# Redesigning a minibinder for a Streptomyces peptidyl carrier protein

The target was a type II peptidyl carrier protein from an unclassified Streptomyces, or possibly one domain of it.

Target sequence: MIGPLWREEPDMRGASWDARLEAIVRENCPHLDDDVSLTADDLLVDLGLDSLAMAAIVVQTEETFGFVFPDDELTAETFATMGTVWEAVSRLLATAR

The starting design was a helical minibinder of 85 residues: SSEAEELEREIEELEKEFLEKFKISKELIKLLQRFEAAKAAGEEEEAKEIDGVTEEEAKEMLAKNSEVPDEVLRFLLALKKKRKQ

The two are predicted to dock like this:
Amino acid sequence: MIGPLWREEPDMRGASWDARLEAIVRENCPHLDDDVSLTADDLLVDLGLDSLAMAAIVVQTEETFGFVFPDDELTAETFATMGTVWEAVSRLLATAR
Amino acid sequence: SSEAEELEREIEELEKEFLEKFKISKELIKLLQRFEAAKAAGEEEEAKEIDGVTEEEAKEMLAKNSEVPDEVLRFLLALKKKRKQ
């Protein structure tokens, strides 16, 4: 029995995010292979994100989730990984009620 | 050292420039969405020009505004990830 010798989840940004956000990211990164699983820590630029894709993702995310990113969230760090994008979206959704 | 402090200042300036161009790109994308909405509504004359700009001009403006700098974006993201360690 080996079960939980150590059952660390990889980190706990919860590796899961709203599927609509993932769809928005994949739609705007056409070089992202369909068979590649996005992890919370993969750098999106290594998967093909560029500045145009970032802007499109922001616009579509604002429309889909019903908030506006404040200037202090519009940073390279916010869009570094799926994990950081989802954390920002989650934070803004909680604020928007 | 003072060289490290100067590098950090340059990084912050690049981030500020990135934000300014990013906000312009958002407005251009929203303008392009207005073109798509006009076409979907059958407004063919509106779909040719909005606010004095054609769809092709808006696409060119967006591309030019975004050519700065996929390399700078990669640099900033890599540096920020390392600094968060």

The site was mostly helical. It combined nonpolar target residues, including L52, M54, A55, V58, V59, L74 and F79, with polar S51 and the acids D50, E62, E63, D71 and E77. The binder met it with helices 1 and 3.

All structures and binding effects here were computed rather than measured, so they could be mistaken. Each variant was made from the best design so far, called the working design. Residues belong to the binder unless identified as the target's.

## L19->E and D70->S

L19 in helix 1 rested against target D71 and L74. D70 in helix 3 lay beside target D50 and hydrogen bonded to the backbone of target S51. Adding these replacements was predicted to make binding much weaker.

No reliable complex emerged. Glutamate at 19 probably traded a nonpolar contact for repulsion from target D71, though S70 may have contributed.

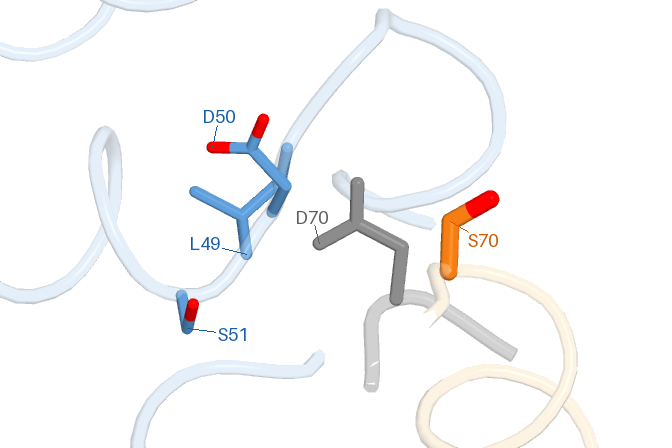
D70->S near target L49, D50 and S51, with the old side chain gray, the new one orange and target residues blue. The close-ups each come from a single predicted structure, whose polar contacts are dashed; the discussion ignores those that don't recur across predictions.

## F18->V and Q33->D

In helix 1, F18 touched target M54 and Q33 hydrogen bonded to target E63. What this variant did to predicted binding was reduce it sharply.

The binder could not be placed with confidence. Valine may have been too small to stand in for the ring, and aspartate would have faced another acid.

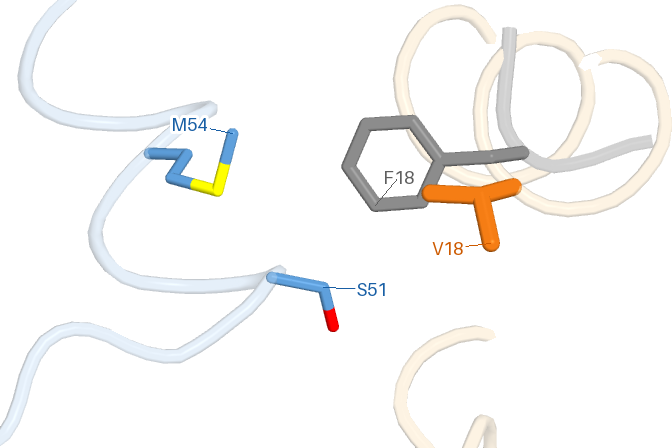
F18->V beside target S51 and M54.

## K21->Y, K48->E, D70->N and R74->F

Neither lysine had a steady target contact. D70 met target D50 and S51, while R74 held target V45 and formed a salt bridge with target D46. The variant was modelled as binding about as tightly as the working design, and was not kept.

Y21 hydrogen bonded to the backbone of target S51 and L52, and E48 in helix 2 stayed uninvolved. N70 only grazed its partners, and F74 still touched target V45 without arginine's polar bonds. Gains and losses may have cancelled.

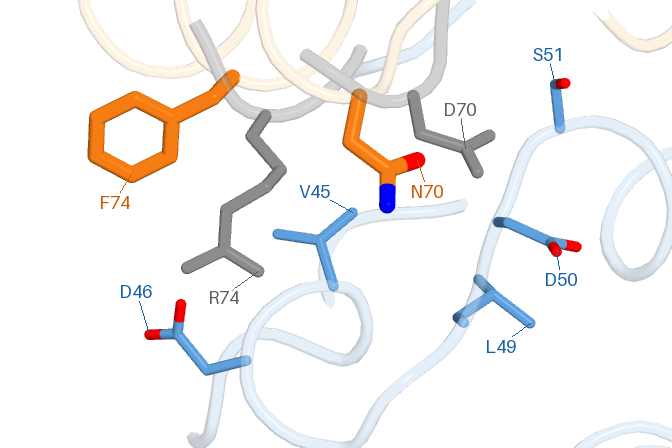
D70->N and R74->F with target V45, D46, D50 and S51.

## L19->I and L77->R

L19 contacted target D71 and L74, and L77 in helix 3 lay on target V45, A76 and A80. The variant showed greatly reduced binding in the prediction.

It had no dependable bound position. A charged arginine on a nonpolar patch was a plausible cause, although isoleucine's different branching could also have mattered.

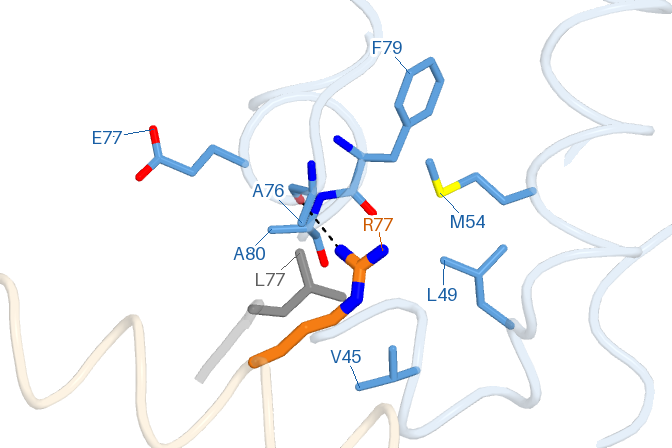
L77->R among target residues including V45, A76 and A80.

## P69->F and K80->E

Both sat in helix 3, where P69 had no steady target contact and K80 just brushed target E77. Owing to these replacements, the modelled complex strengthened greatly, and this became the working design.

F69 settled against target S51. In helix 1, F18 gained target A76, F22 gained target F79 and K30 gained target V59, while L73 in helix 3 lost target V45 and A76. The added ring, or the removal of proline, may have seated the binder better. E80 faced a like charge in target E77, so its contacts did not explain the gain, and neither replacement was tested alone.

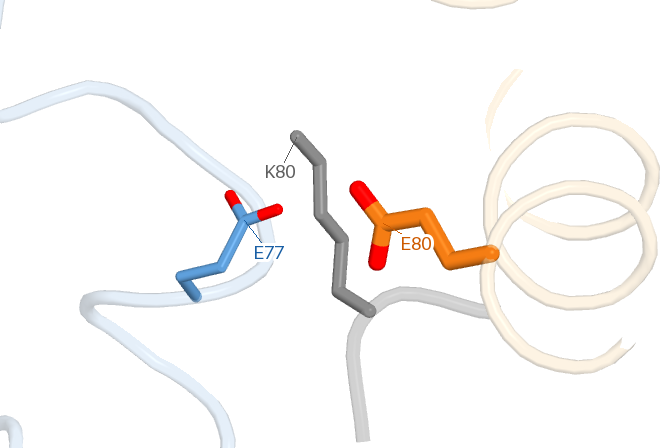
K80->E near target E77, with the old binder laid onto the new pose.

## F22->Y, D70->N, L73->K and L77->E

F22 nestled among target M54, A55, V58, L74 and F79. D70 bonded to target S51, L73 touched target M54, and L77 now only skimmed target V45 and A76. In the computation, this set seemed strongly unfavorable to binding.

No convincing complex formed. Burying a hydroxyl or a charge against nonpolar surface costs hydration, which was a likely problem at 22 and 73.

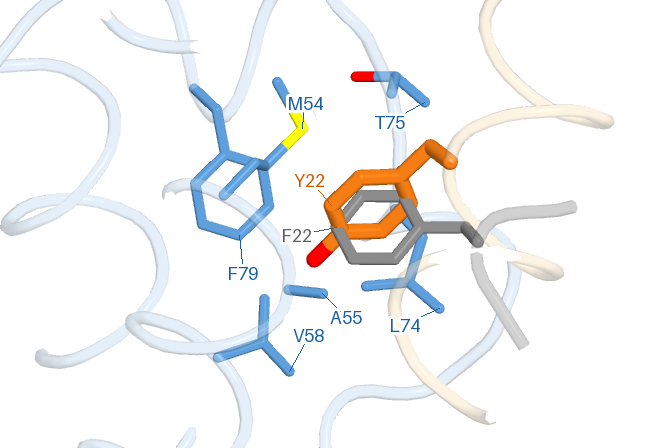
F22->Y with target M54, A55, V58, L74 and F79.

## F22->I, L62->D, F69->E and D70->E

F22 occupied that same nonpolar patch, L62 lay against target L52, and F69 and D70 met target S51. Adding these replacements was expected to make binding far weaker.

The binder shifted. I22 reached only target S51 and M54, E69 had no steady partner, and D62 and E70 made glancing contacts. Losing both rings while adding negative charge near an acidic site probably hurt.

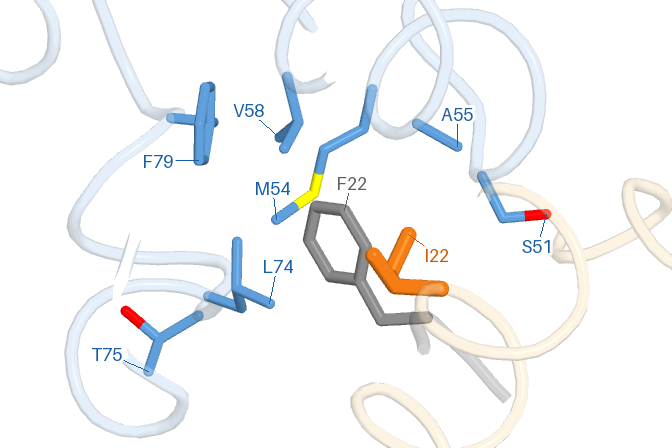
F22->I with target S51, M54, V58, L74 and F79.

## I29->Y, K30->P, L77->Y and E80->D

I29 covered target L52, A55, A56 and V59, and K30 also touched target V59. L77 skimmed target V45 and A76, and E80 neighbored target E77. The computed effect on binding, relative to the working design, was a large reduction.

Yet Y29 kept the old partners and hydrogen bonded to target Q60, and Y77 gained contacts too. P30 hardly reached the target and D80 had no steady partner. Proline lacks the backbone NH that a helix needs, so distortion of helix 1 may have outweighed the gains.

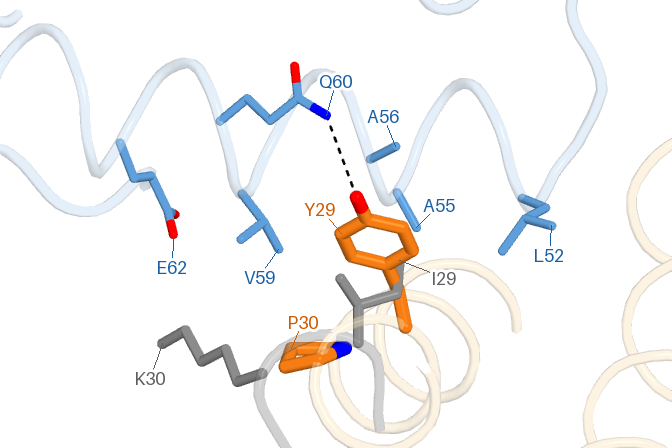
I29->Y and K30->P with target L52, A55, A56, V59 and Q60.

## L19->K and F69->W

L19 lay on target D71 and L74, and F69 on target S51. Taken together, these replacements were predicted to leave the binder holding far less tightly.

K19 touched target D71 without forming a salt bridge and lost target L74, while W69 found no steady contact. Small gains at L76 and L77 apparently could not compensate for the lost packing.

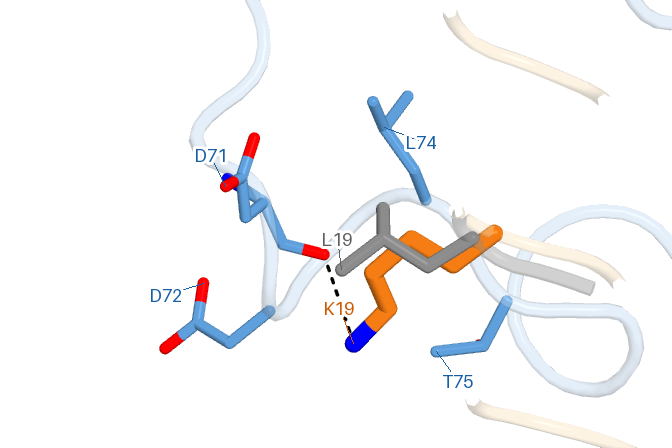
L19->K beside target D71, D72, L74 and T75.

## Q33->H and D70->Q

Q33 hydrogen bonded to target E63, and D70 to target S51, close to the like charge of target D50. This variant showed much poorer computed binding.

H33 had no steady partner, and Q70 only brushed target L49 and D50. Losing hydrogen bonds at both positions probably cost more than relieving the repulsion returned.

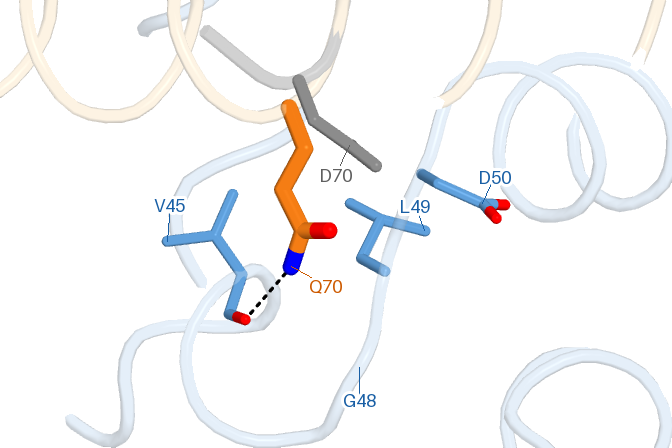
D70->Q near target V45, G48, L49 and D50, with the old binder laid onto the new pose.

## E15->A and Q33->M

E15 in helix 1 had no steady target contact, and Q33 bonded to target E63. With these replacements, the modelled complex stayed about as strong as before, and the working design was retained.

A15 remained unengaged, and M33 leaned on target V59. Either that packing offset the lost hydrogen bond, or the bond was worth little.

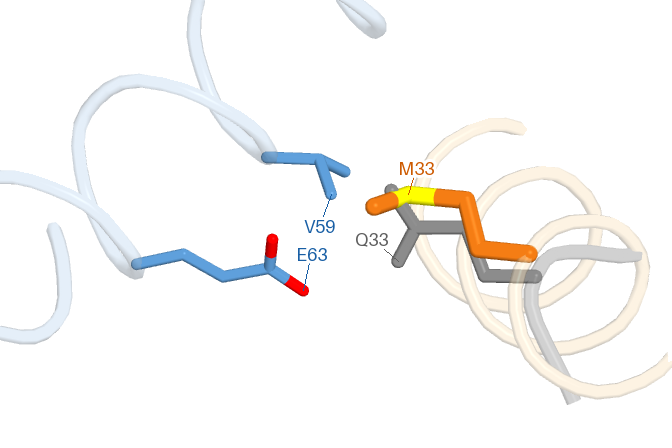
Q33->M with target V59 and E63.

## F18->V, F22->H, F69->Y and E80->A

F18 rested on target T75 and A76, and F22 filled the patch around target M54. F69 touched target S51, and E80 sat near target E77. Placed in the working design, this set appeared highly unfavorable to predicted binding.

No trustworthy arrangement was found. Shrinking F18 and making F22 more polar probably undermined the nonpolar face of helix 1.

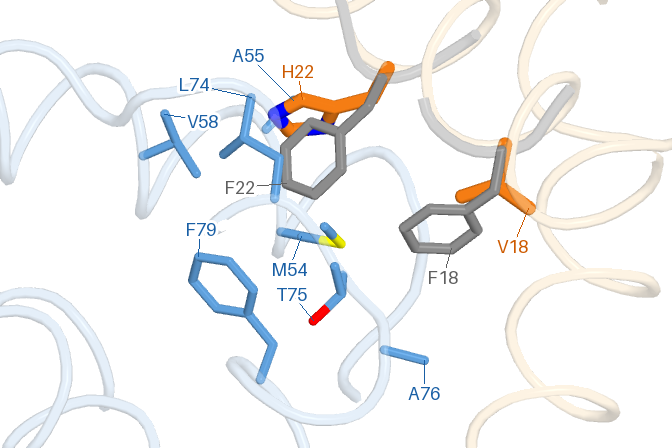
F22->H and F18->V with target M54, V58, L74, T75, A76 and F79.

## L19->Y, S66->Y, F69->V and L76->H

L19 touched target D71 and L74. The backbone of S66 hydrogen bonded to target S51, which F69 also contacted, and L76 grazed target A76. Adding this set was predicted to weaken binding severely.

The binder's placement was too uncertain to read contacts. The tyrosines may have crowded the interface while valine left a gap.

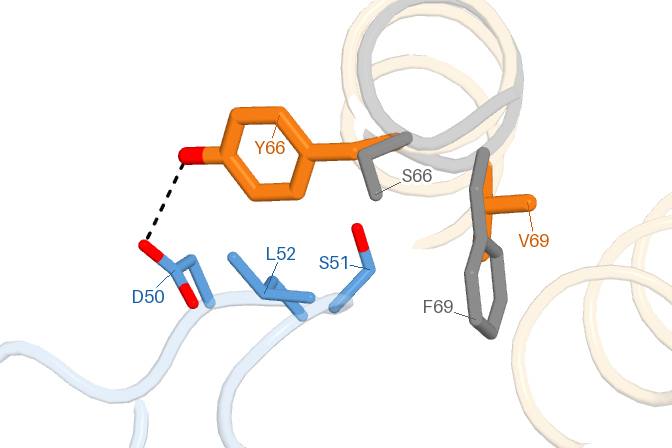
S66->Y and F69->V near target D50, S51 and L52.

## F18->A and I29->V

F18 covered target T75 and A76, and I29 spanned target L52, A55, A56 and V59. What the pair did to modelled binding was cut it substantially.

A18 lost steady contact, and V29 kept only target A55 and V59. F22 also lost target F79, and D70 its bond to the backbone of target S51. The original bulk probably helped hold other residues in place.

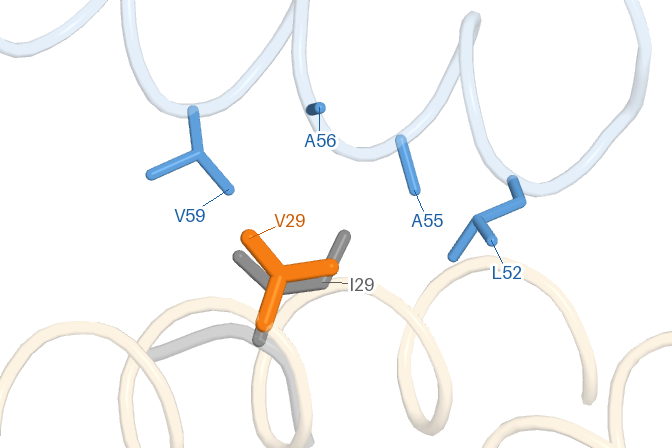
I29->V with target L52, A55, A56 and V59.

## L19->R, K26->T, D70->Q and L73->W

L19 lay on target D71 and L74. K26 crossed target V58 and V59 and paired with target E62. D70 bonded to target S51, and L73 touched target M54. As a whole, the variant was expected to bind far less tightly than the working design.

Q70 hydrogen bonded to target S51, and W73 spread over target V45, L49, D50, S51 and M54. However, R19 made only faint contacts and T26 lacked the salt bridge. The helix 1 losses may have dominated, or tryptophan may have fitted poorly despite its reach.

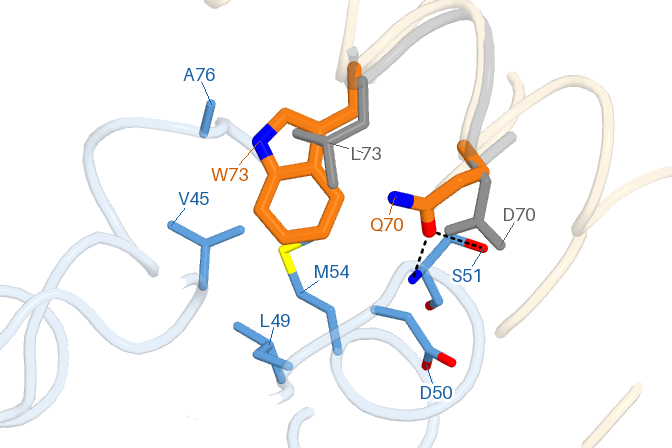
L73->W and D70->Q with target V45, L49, D50, S51 and M54.

## E15->K, S25->A, K39->E and D70->Q

In helix 1, E15 and K39 had no steady target contact and S25 brushed target A55. D70 bonded to target S51 beside target D50. The variant showed improved predicted binding and became the working design.

K15 formed a salt bridge with target E77. Q70 lay against target D50 and hydrogen bonded to target S51 through both side chain and backbone, though S66 lost its own bond there. Contacts at 25 and 39 were unchanged. Better charge matching was the likely benefit, but no replacement was isolated, and D70->Q had already appeared in two much weaker variants.

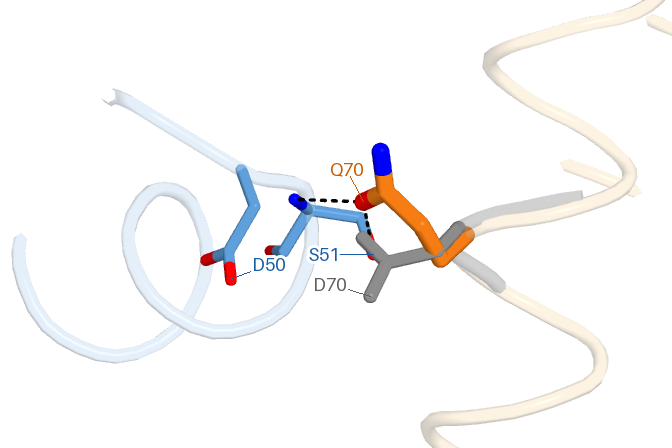
D70->Q beside target D50 and S51.

## Q70->R and L73->A

Q70 engaged target D50 and S51, and L73 rested on target S51 and M54. Owing to this pair, the predicted complex weakened drastically.

No reliable binding geometry remained. Arginine could in principle pair with target D50, but it may have broken the hydrogen bonds to target S51 while alanine left target M54 uncovered.

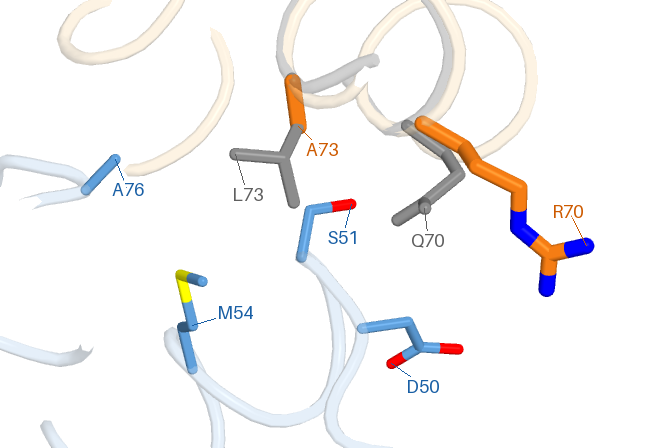
Q70->R and L73->A with target D50, S51, M54 and A76, the variant laid onto the earlier design's pose.

## L19->V, Q33->R, S66->Q and L73->Q

L19 contacted target D71 and L74, and L73 target S51 and M54. Q33 now only grazed target V59 and E63, as S66 did target S51 and L52. The computation suggested this set was unfavorable to binding, and it was not kept.

V19 retained its partners, R33 paired with target E63, and Q66 hydrogen bonded to target S51. But Q73 scarcely reached target M54, and K23 and Q70 lost some contacts. The new polar bonds apparently did not repay the looser packing.

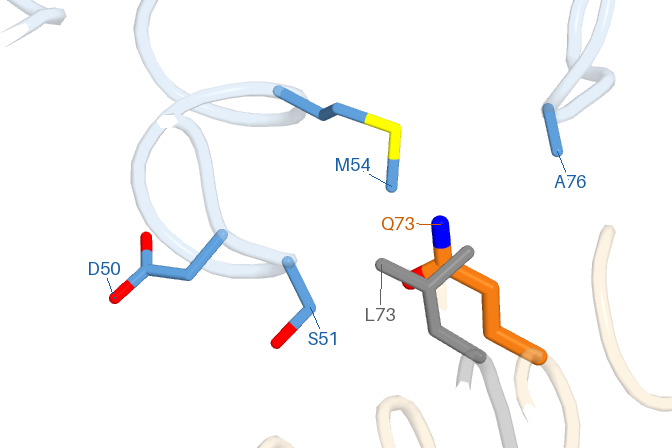
L73->Q with target D50, S51, M54 and A76.

## A25->G, K30->R, L73->Y and E80->N

A25 brushed target A55, K30 touched target V59, L73 met target S51 and M54, and E80 neighbored target E77. Adding these replacements was predicted to make binding weaker, so the working design stood.

R30 added a salt bridge to target E62, Y73 touched target M54 and A76, and N80 removed a like-charge pairing. These contacts did not explain the decline. Glycine may have destabilized helix 1.

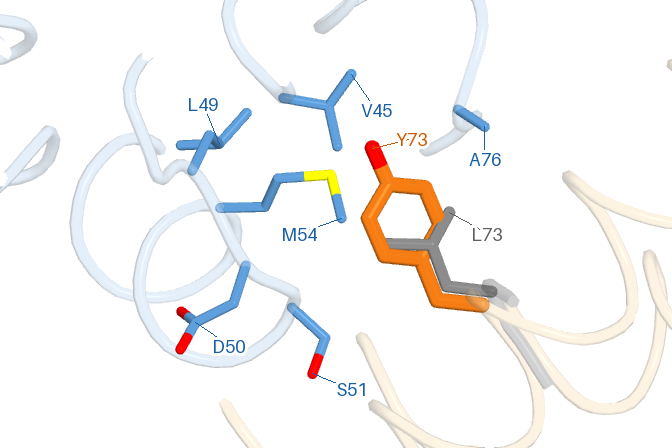
L73->Y with target V45, D50, S51, M54 and A76.

## The resulting design and what this target wants

The best design carried E15->K, S25->A, K39->E, P69->F, D70->Q and K80->E. It had a confidently modelled interface and was predicted to bind far better than the start.

Final sequence: SSEAEELEREIEELKKEFLEKFKIAKELIKLLQRFEAAEAAGEEEEAKEIDGVTEEEAKEMLAKNSEVFQEVLRFLLALEKKRKQ

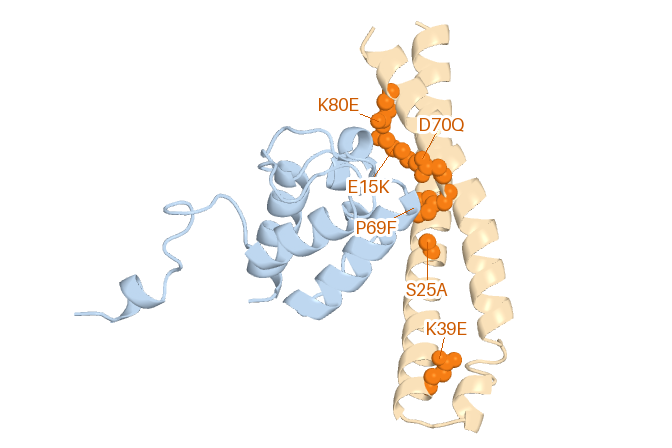
The whole final complex, with the target pale blue, the binder pale orange and side chains that differ from the start as orange spheres.

The predictions favored a substantial nonpolar face on helix 1. F22 sat among target M54, A55, V58, L74 and F79, with F18 on target T75 and A76, L19 on target D71 and L74, and I29 between target L52 and V59. Every variant that changed one of these fared worse, although always with other replacements present.

Around that face, they favored lysines at 15, 23 and 26, paired with target E77, D71 and E62 respectively. On helix 3, the preferred set was leucine at 62 on target L52, phenylalanine at 69 and a neutral, hydrogen-bonding glutamine at 70 around target S51, and leucine at 73 on target M54.

The predictions argued against shrinking the nonpolar anchors, making them polar or charged, or putting proline or glycine within helix 1. Extra salt bridges and larger rings did not rescue variants that also disturbed these features.